# Mutating an antibody Fv against a NifU C-terminal domain protein

The target is a bacterial NIF system FeS cluster assembly NifU C-terminal domain-containing protein, and the sequence used may be one domain of it.

Target sequence: MTKSPIQSEVERVLDAMRPVIQEDGGDIELVSVDEAGNVKIRFQGACVSCPSRAMTLQSLIERNLREYVPGFASVTAEEA

Starting Fv: VH: EVQLVESGGGLVQPGGSLRLSCAASGFTFSDDGMVWVRQAPGKGLEWVAFIWYDESLKYYADTMKGRFTISRDNSKNTLYLQMNSLRAEDTAVYYCTREEKNKLIYDVWGQGTLVTVSS VL: DIQMTQSPSSLSASVGDRVTITCSASSSTDFVYWYQQKPGKSPKPWIYRAKYLESGVPSRFSGSGSGTDFTLTISSLQPEDFATYYCQHNLYPPMTFGQGTKVEIK

Here is the predicted structure of the unmutated complex.
Amino acid sequence: MTKSPIQSEVERVLDAMRPVIQEDGGDIELVSVDEAGNVKIRFQGACVSCPSRAMTLQSLIERNLREYVPGFASVTAEEA
Amino acid sequence: EVQLVESGGGLVQPGGSLRLSCAASGFTFSDDGMVWVRQAPGKGLEWVAFIWYDESLKYYADTMKGRFTISRDNSKNTLYLQMNSLRAEDTAVYYCTREEKNKLIYDVWGQGTLVTVSS
Amino acid sequence: DIQMTQSPSSLSASVGDRVTITCSASSSTDFVYWYQQKPGKSPKPWIYRAKYLESGVPSRFSGSGSGTDFTLTISSLQPEDFATYYCQHNLYPPMTFGQGTKVEIK
Repeated sequence: MTKSPIQSEVERVLDAMRPVIQEDGGDIELVSVDEAGNVKIRFQGACVSCPSRAMTLQSLIERNLREYVPGFASVTAEEA
Repeated sequence: EVQLVESGGGLVQPGGSLRLSCAASGFTFSDDGMVWVRQAPGKGLEWVAFIWYDESLKYYADTMKGRFTISRDNSKNTLYLQMNSLRAEDTAVYYCTREEKNKLIYDVWGQGTLVTVSS
Repeated sequence: DIQMTQSPSSLSASVGDRVTITCSASSSTDFVYWYQQKPGKSPKPWIYRAKYLESGVPSRFSGSGSGTDFTLTISSLQPEDFATYYCQHNLYPPMTFGQGTKVEIK
């Protein structure tokens, strides 16, 4: 399968954010990006055990994806 | 026409407080992130604070944490900066600016308001 | 925190010269922006995402770079290009500016 332009841009943004995402031992995994621009992520490490950190990261990710990725619609977090 | 106008600057003593306002017009204010940037006389630009469109994200430069509060009232198209415990090194022109959608460059700037912190 | 270090802090050049300003990030980022500021005026948006010119920016300006090293180039300096140029990182806080590069025309 060919990676969609939306998925490629989402990956680029998340990769550039790795320094702030991995601060304090947390991480995230990109689960999926659909054709409508709905993005699913999964929190890992310290992000799973700290809800306020996870919410802050998700909002920052949404801000960045909304601004950098044409066709972005939403970002949601899967259960761990 | 897209426009930002700062107000509320002035002379204040160290330890004092001041509230800056930024009136926005010509665009849908509630869709955009907003930023305060300052510039001390003869110095470079210094990022101060950011607030997202719905206030779910607020960030501050380390030297302002605990002293400055960014806020917005989307019903009045106004951005605010509450500055407490002011110090001489906070003397600067304070600009409000809009973070442009899809580019994230600060595309619209006010003309700035001068804050002077002096005994 | 990403630090943005500009070089040189100032330069003086003649009309028609090729001018290059550099900006180094302390961590890899591709989300770099440039602003122009003339004395007594507010900054203007100039170059976004390292390489794209804002509307109204003359084509003699260009931006390049990736990772940690970025440049703003003026291919043929004009008198109206006298200004201070700032680079900026804008992906995660702090959204820091470089210290600026002042360009003076001889």

The site is helical and draws on two stretches of the target, R12 to E23 and T56 to Y68. It mixes nonpolar residues such as V13, A16, M17, V20 and L60 with polar or charged ones such as R63, N64 and E67. At the start, the heavy chain mainly meets the later stretch, while the light chain spans both.

Binder residues carry HC or LC for the heavy or light chain, numbered sequentially along each, and residues without a prefix belong to the target. Every structure and outcome here reflects how a prediction model sees the interface, and none comes from an experiment.

## 1. HC W52→Y / LC N90→E

The pair HC W52→Y / LC N90→E ranks better than the starting design and becomes the current lead. In CDR-H2, the tryptophan rests against E62 and R63, whereas tyrosine rests against R63 and E67 and hydrogen bonds to E67. In CDR-L3, the asparagine's hydrogen bonds to R63 and Y68 give way to a glutamate salt bridge with R63. Both changes suit this charged patch, but this round cannot separate their effects.

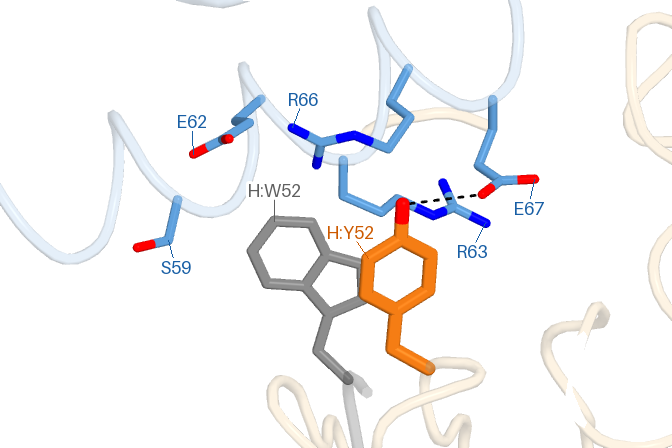
HC W52→Y near target E62, R63 and E67, with the old side chain in gray, the new one in orange and target residues in blue. These views use one predicted model apiece and draw its polar contacts as dashes; the text follows the consensus of the predictions, so the two can differ.

## 2. HC Y52→D

HC Y52→D is strongly disfavored by the calculation. Aspartate keeps none of the tyrosine's contacts with R63 and E67, and packing on L60 and V13 thins elsewhere. An acid near an arginine may look attractive, but this one is probably too short to replace the ring and its hydroxyl.

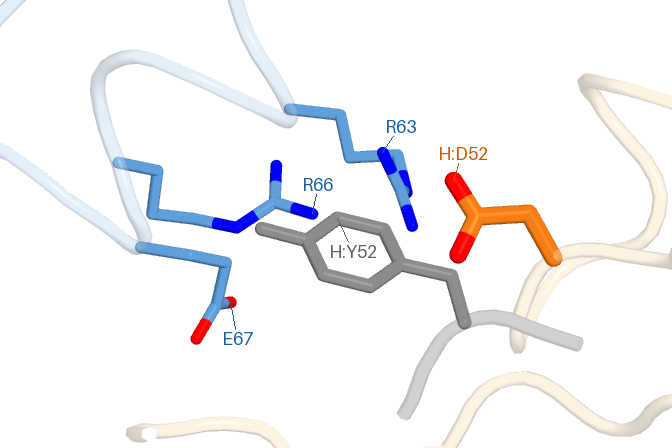
HC Y52→D with target R63, R66 and E67.

## 3. HC K101→I / LC Y92→D

With HC K101→I / LC Y92→D, the design ranks far worse. In the current lead, HC K101 forms a salt bridge with E67, and LC Y92 covers M17, V20 and L60. The variant cannot be placed reliably, so its contacts are unknown. Putting a charge on that nonpolar patch is a plausible cost, though either mutation could be responsible.

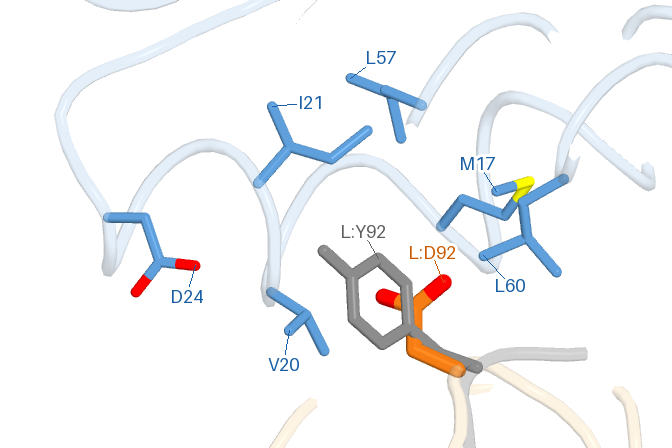
LC Y92→D laid onto the earlier design's pose, with target M17, V20, I21, D24, L57 and L60.

## 4. HC Y52→L

HC Y52→L ranks far worse than the current lead, and no dependable binding mode emerges. Leucine offers neither a flat ring to lay against R63 nor a hydroxyl for E67. Together with round 2, this suggests that the position needs the reach and shape of an aromatic side chain.

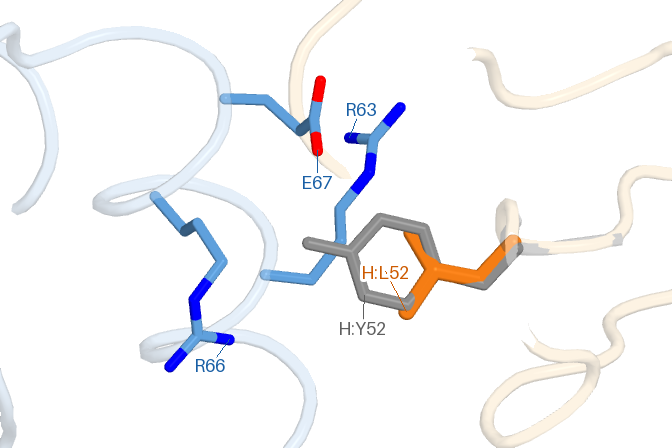
HC Y52→L superimposed on the earlier design's pose, beside target R63, R66 and E67.

## 5. LC L91→I

The calculation favors LC L91→I, and the mutation is carried forward. Leucine touches V13 and N64, while isoleucine fits among A16, M17, N64 and Y68 and keeps the backbone hydrogen bond to N64. Nearby, LC E90 gains hydrogen bonding to Y68, and LC S27 reaches P19. The two side chains are the same size, so branching closer to the backbone probably seats the loop better between the helices.

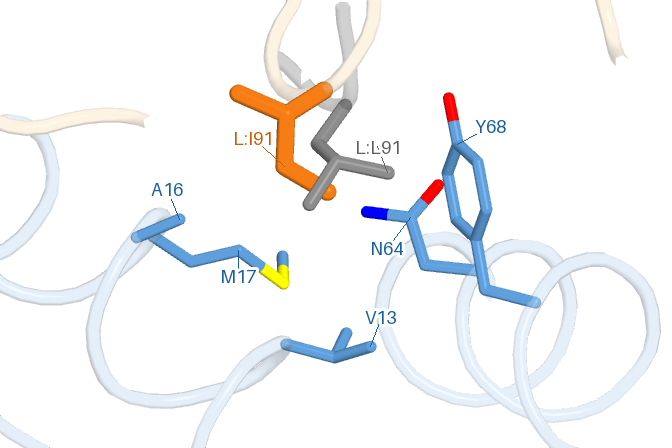
LC L91→I among target V13, A16, M17, N64 and Y68.

## 6. LC F31→D / LC Y92→F

LC F31→D / LC Y92→F ranks far worse, leaving the Fv's placement uncertain. In the current lead, LC F31 of CDR-L1 lies against R12, V13, A16 and Y68, and LC Y92 spans M17, V20, I21, L57 and L60. Trading a ring for a small acid is chemically more drastic than removing a hydroxyl, but neither mutation is tested alone.

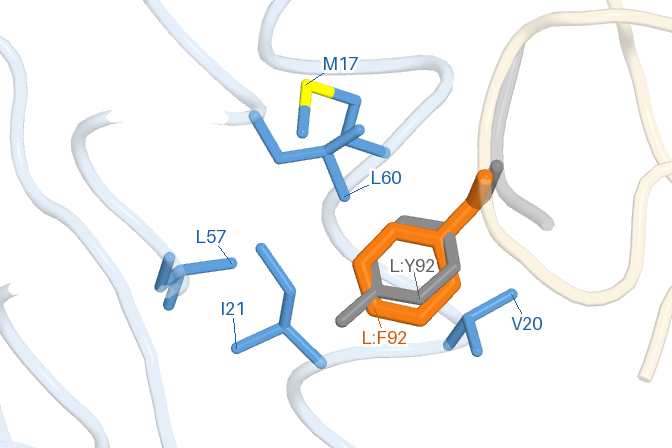
LC Y92→F with target M17, V20, I21, L57 and L60.

## 7. LC I91→F

LC I91→F is heavily disfavored by the calculation. No reliable complex is predicted, so there are no new contacts to compare. The space that isoleucine fills among A16, M17, N64 and Y68 may be poorly shaped for a larger, rigid ring.

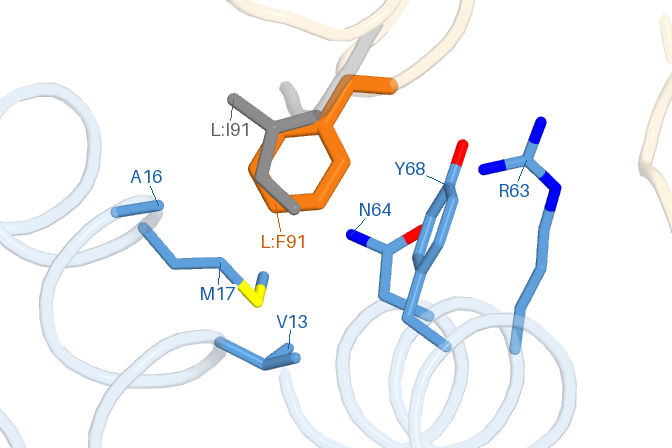
LC I91→F beside target A16, M17, N64 and Y68.

## 8. HC I105→H

HC I105→H ranks better and joins the current lead. Neither residue at this CDR-H3 position keeps a stable contact with the target. Elsewhere, HC K101 loses its salt bridge with E67, and LC E90 loses its side-chain hydrogen bond to Y68. These contacts do not explain the gain, although an indirect effect on loop shape is possible.

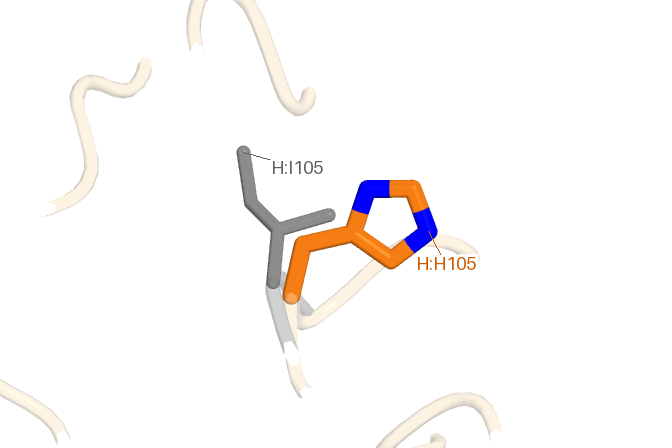
HC I105→H, with no target residue close enough to draw.

## 9. LC I91→F

Tried again with HC H105 in place, LC I91→F ranks far worse. The isoleucine's packing and backbone hydrogen bond to N64 again give way to an unsettled prediction. The change in CDR-H3 evidently does not make phenylalanine more acceptable.

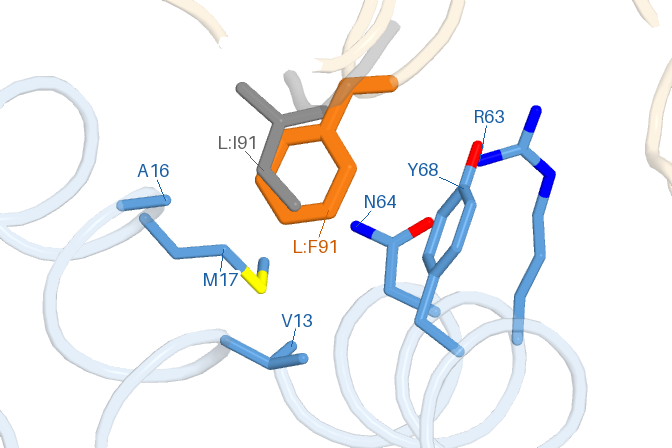
LC I91→F with target V13, A16, M17, R63, N64 and Y68.

## 10. LC E90→N / LC I91→F

The calculation strongly disfavors LC E90→N / LC I91→F. Here there is a pose to inspect. Asparagine replaces the salt bridge to R63 with a hydrogen bond, and phenylalanine keeps A16, M17 and N64 but loses Y68. LC F31 also comes away from V13 and A16, and HC Y52 loses its hydrogen bond to E67. Given rounds 7 and 9, the new ring is the likelier cause, perhaps by disturbing neighboring packing.

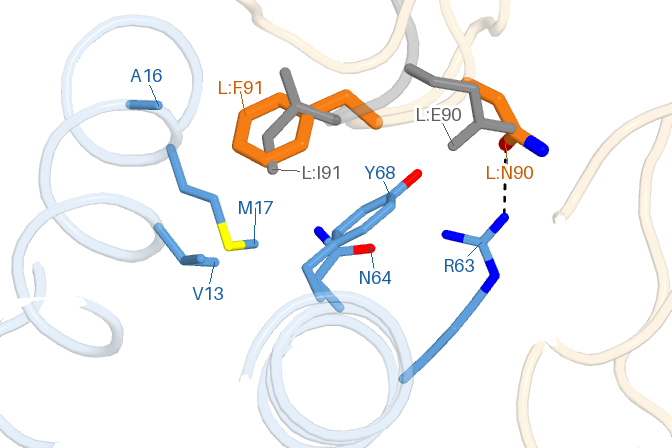
LC E90→N / LC I91→F near target A16, M17, R63, N64 and Y68.

## 11. HC E55→D / HC S56→D

HC E55→D / HC S56→D ranks far worse. Neither CDR-H2 position holds the target steadily, before or after. However, HC Y52 loses its hydrogen bond to E67, HC L57 leaves R63, and LC Y92 leaves target L57. Adjacent aspartates may reshape the loop that presents HC Y52 and HC L57, though their separate roles are unresolved.

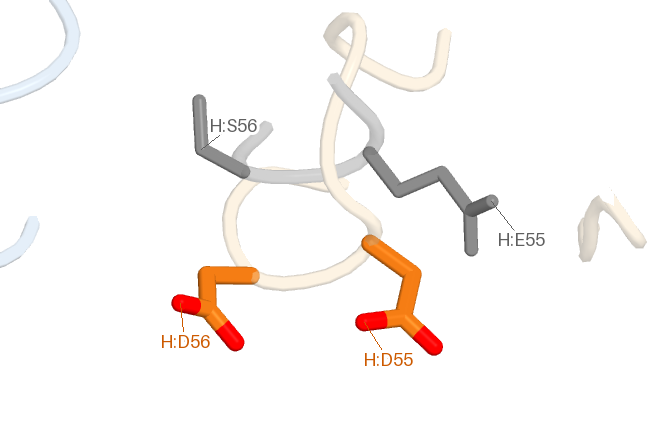
HC E55→D / HC S56→D, with no target residue within drawing range.

## 12. LC E54→Q

LC E54→Q is disfavored by a wide margin. It removes a charge in CDR-L2, where neither residue makes a lasting target contact. Elsewhere, LC I2 loses V20, LC F31 loses R12, and LC E90 loses its backbone hydrogen bond to Y68. The contacts do not show why so mild a substitution has this effect.

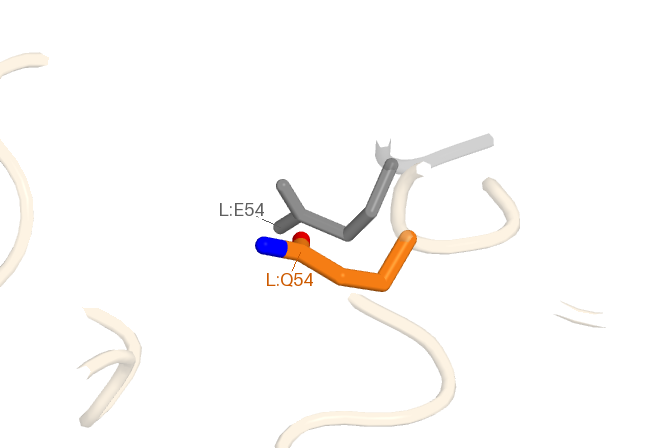
LC E54→Q, with no target residue near enough to show.

## 13. LC E90→N

On its own, LC E90→N ranks about the same, so the current lead keeps glutamate. The salt bridge with R63 becomes a hydrogen bond and the backbone bond to Y68 remains, while LC I2 and LC I91 lose some packing. A neutral polar partner for R63 appears sufficient here. This points to phenylalanine as the problem in round 10, and hints that HC Y52 mattered more in round 1, although the background differs.

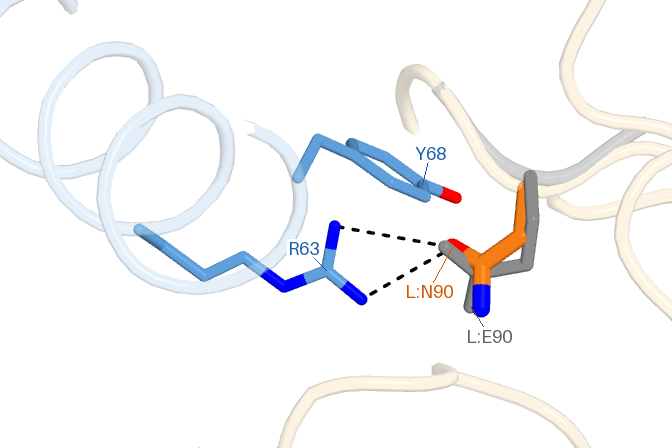
LC E90→N with target R63 and Y68.

## 14. HC N102→Y

HC N102→Y ranks far worse. The asparagine makes a backbone hydrogen bond to E67, but with tyrosine the Fv adopts a different pose. The new ring sits among A16, M17, N64 and Y68, with a backbone hydrogen bond to N64, taking the place that LC I91 holds in the current lead. A large aromatic here may compete for that patch and draw the Fv into a less favorable arrangement.

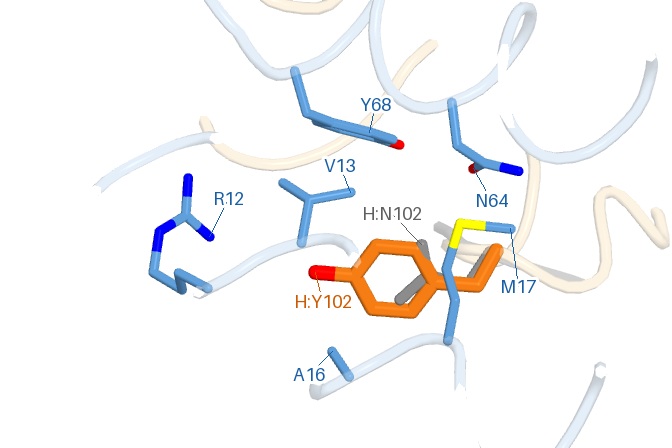
HC N102→Y with the old binder laid onto the new pose, near target A16, M17, N64 and Y68.

## 15. HC E55→D / LC I91→F

HC E55→D / LC I91→F is strongly disfavored by the calculation and yields no trustworthy pose. In the current lead, HC E55 has no regular target partner, whereas LC I91 sits between the helices. Phenylalanine alone does comparable harm, so this round says little about the aspartate.

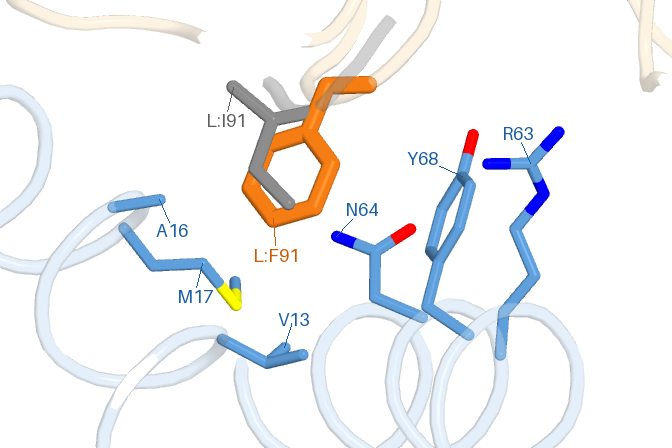
LC I91→F alongside target V13, A16, M17, R63, N64 and Y68.

## The final design and what the target favors

The best design is the lead from round 8, which carries HC W52→Y / HC I105→H / LC N90→E / LC L91→I. It ranks far better than the start, and its interface is predicted with confidence.

Final Fv: VH: EVQLVESGGGLVQPGGSLRLSCAASGFTFSDDGMVWVRQAPGKGLEWVAFIYYDESLKYYADTMKGRFTISRDNSKNTLYLQMNSLRAEDTAVYYCTREEKNKLHYDVWGQGTLVTVSS VL: DIQMTQSPSSLSASVGDRVTITCSASSSTDFVYWYQQKPGKSPKPWIYRAKYLESGVPSRFSGSGSGTDFTLTISSLQPEDFATYYCQHEIYPPMTFGQGTKVEIK

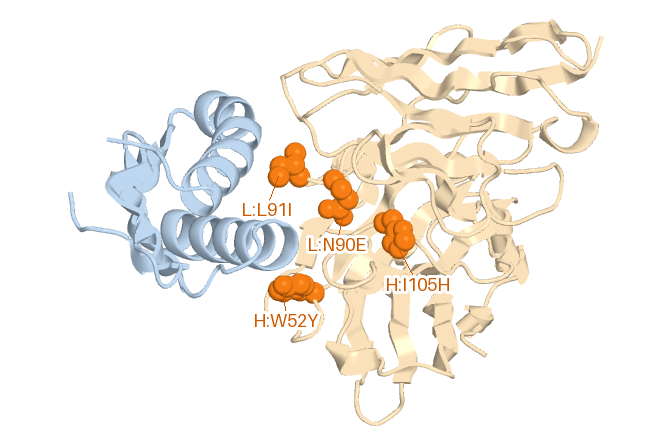
The whole final complex, with the target in pale blue, the binder in pale orange and side chains that differ from the start as orange spheres.

The predictions favor nonpolar light-chain coverage across the helices. LC I91 fills the space among A16, M17, N64 and Y68, where isoleucine ranks above leucine and far above phenylalanine. The rings of LC F31 and LC Y92 flank it, though they were mutated only in paired changes.

On the charged patch, the calculation favors tyrosine at HC 52, lying against R63 and hydrogen bonding to E67. R63 also pairs with HC E99 and LC E90, and asparagine serves about as well at the latter. Histidine is preferred to isoleucine at HC 105, for unclear reasons.

The predictions argue against aspartate or leucine at HC 52, phenylalanine at LC 91 and tyrosine at HC 102, and more tentatively against aspartate at LC 31 or LC 92. They also favor keeping LC E54 and the HC E55 and HC S56 pair, even though these make no steady contact with the target.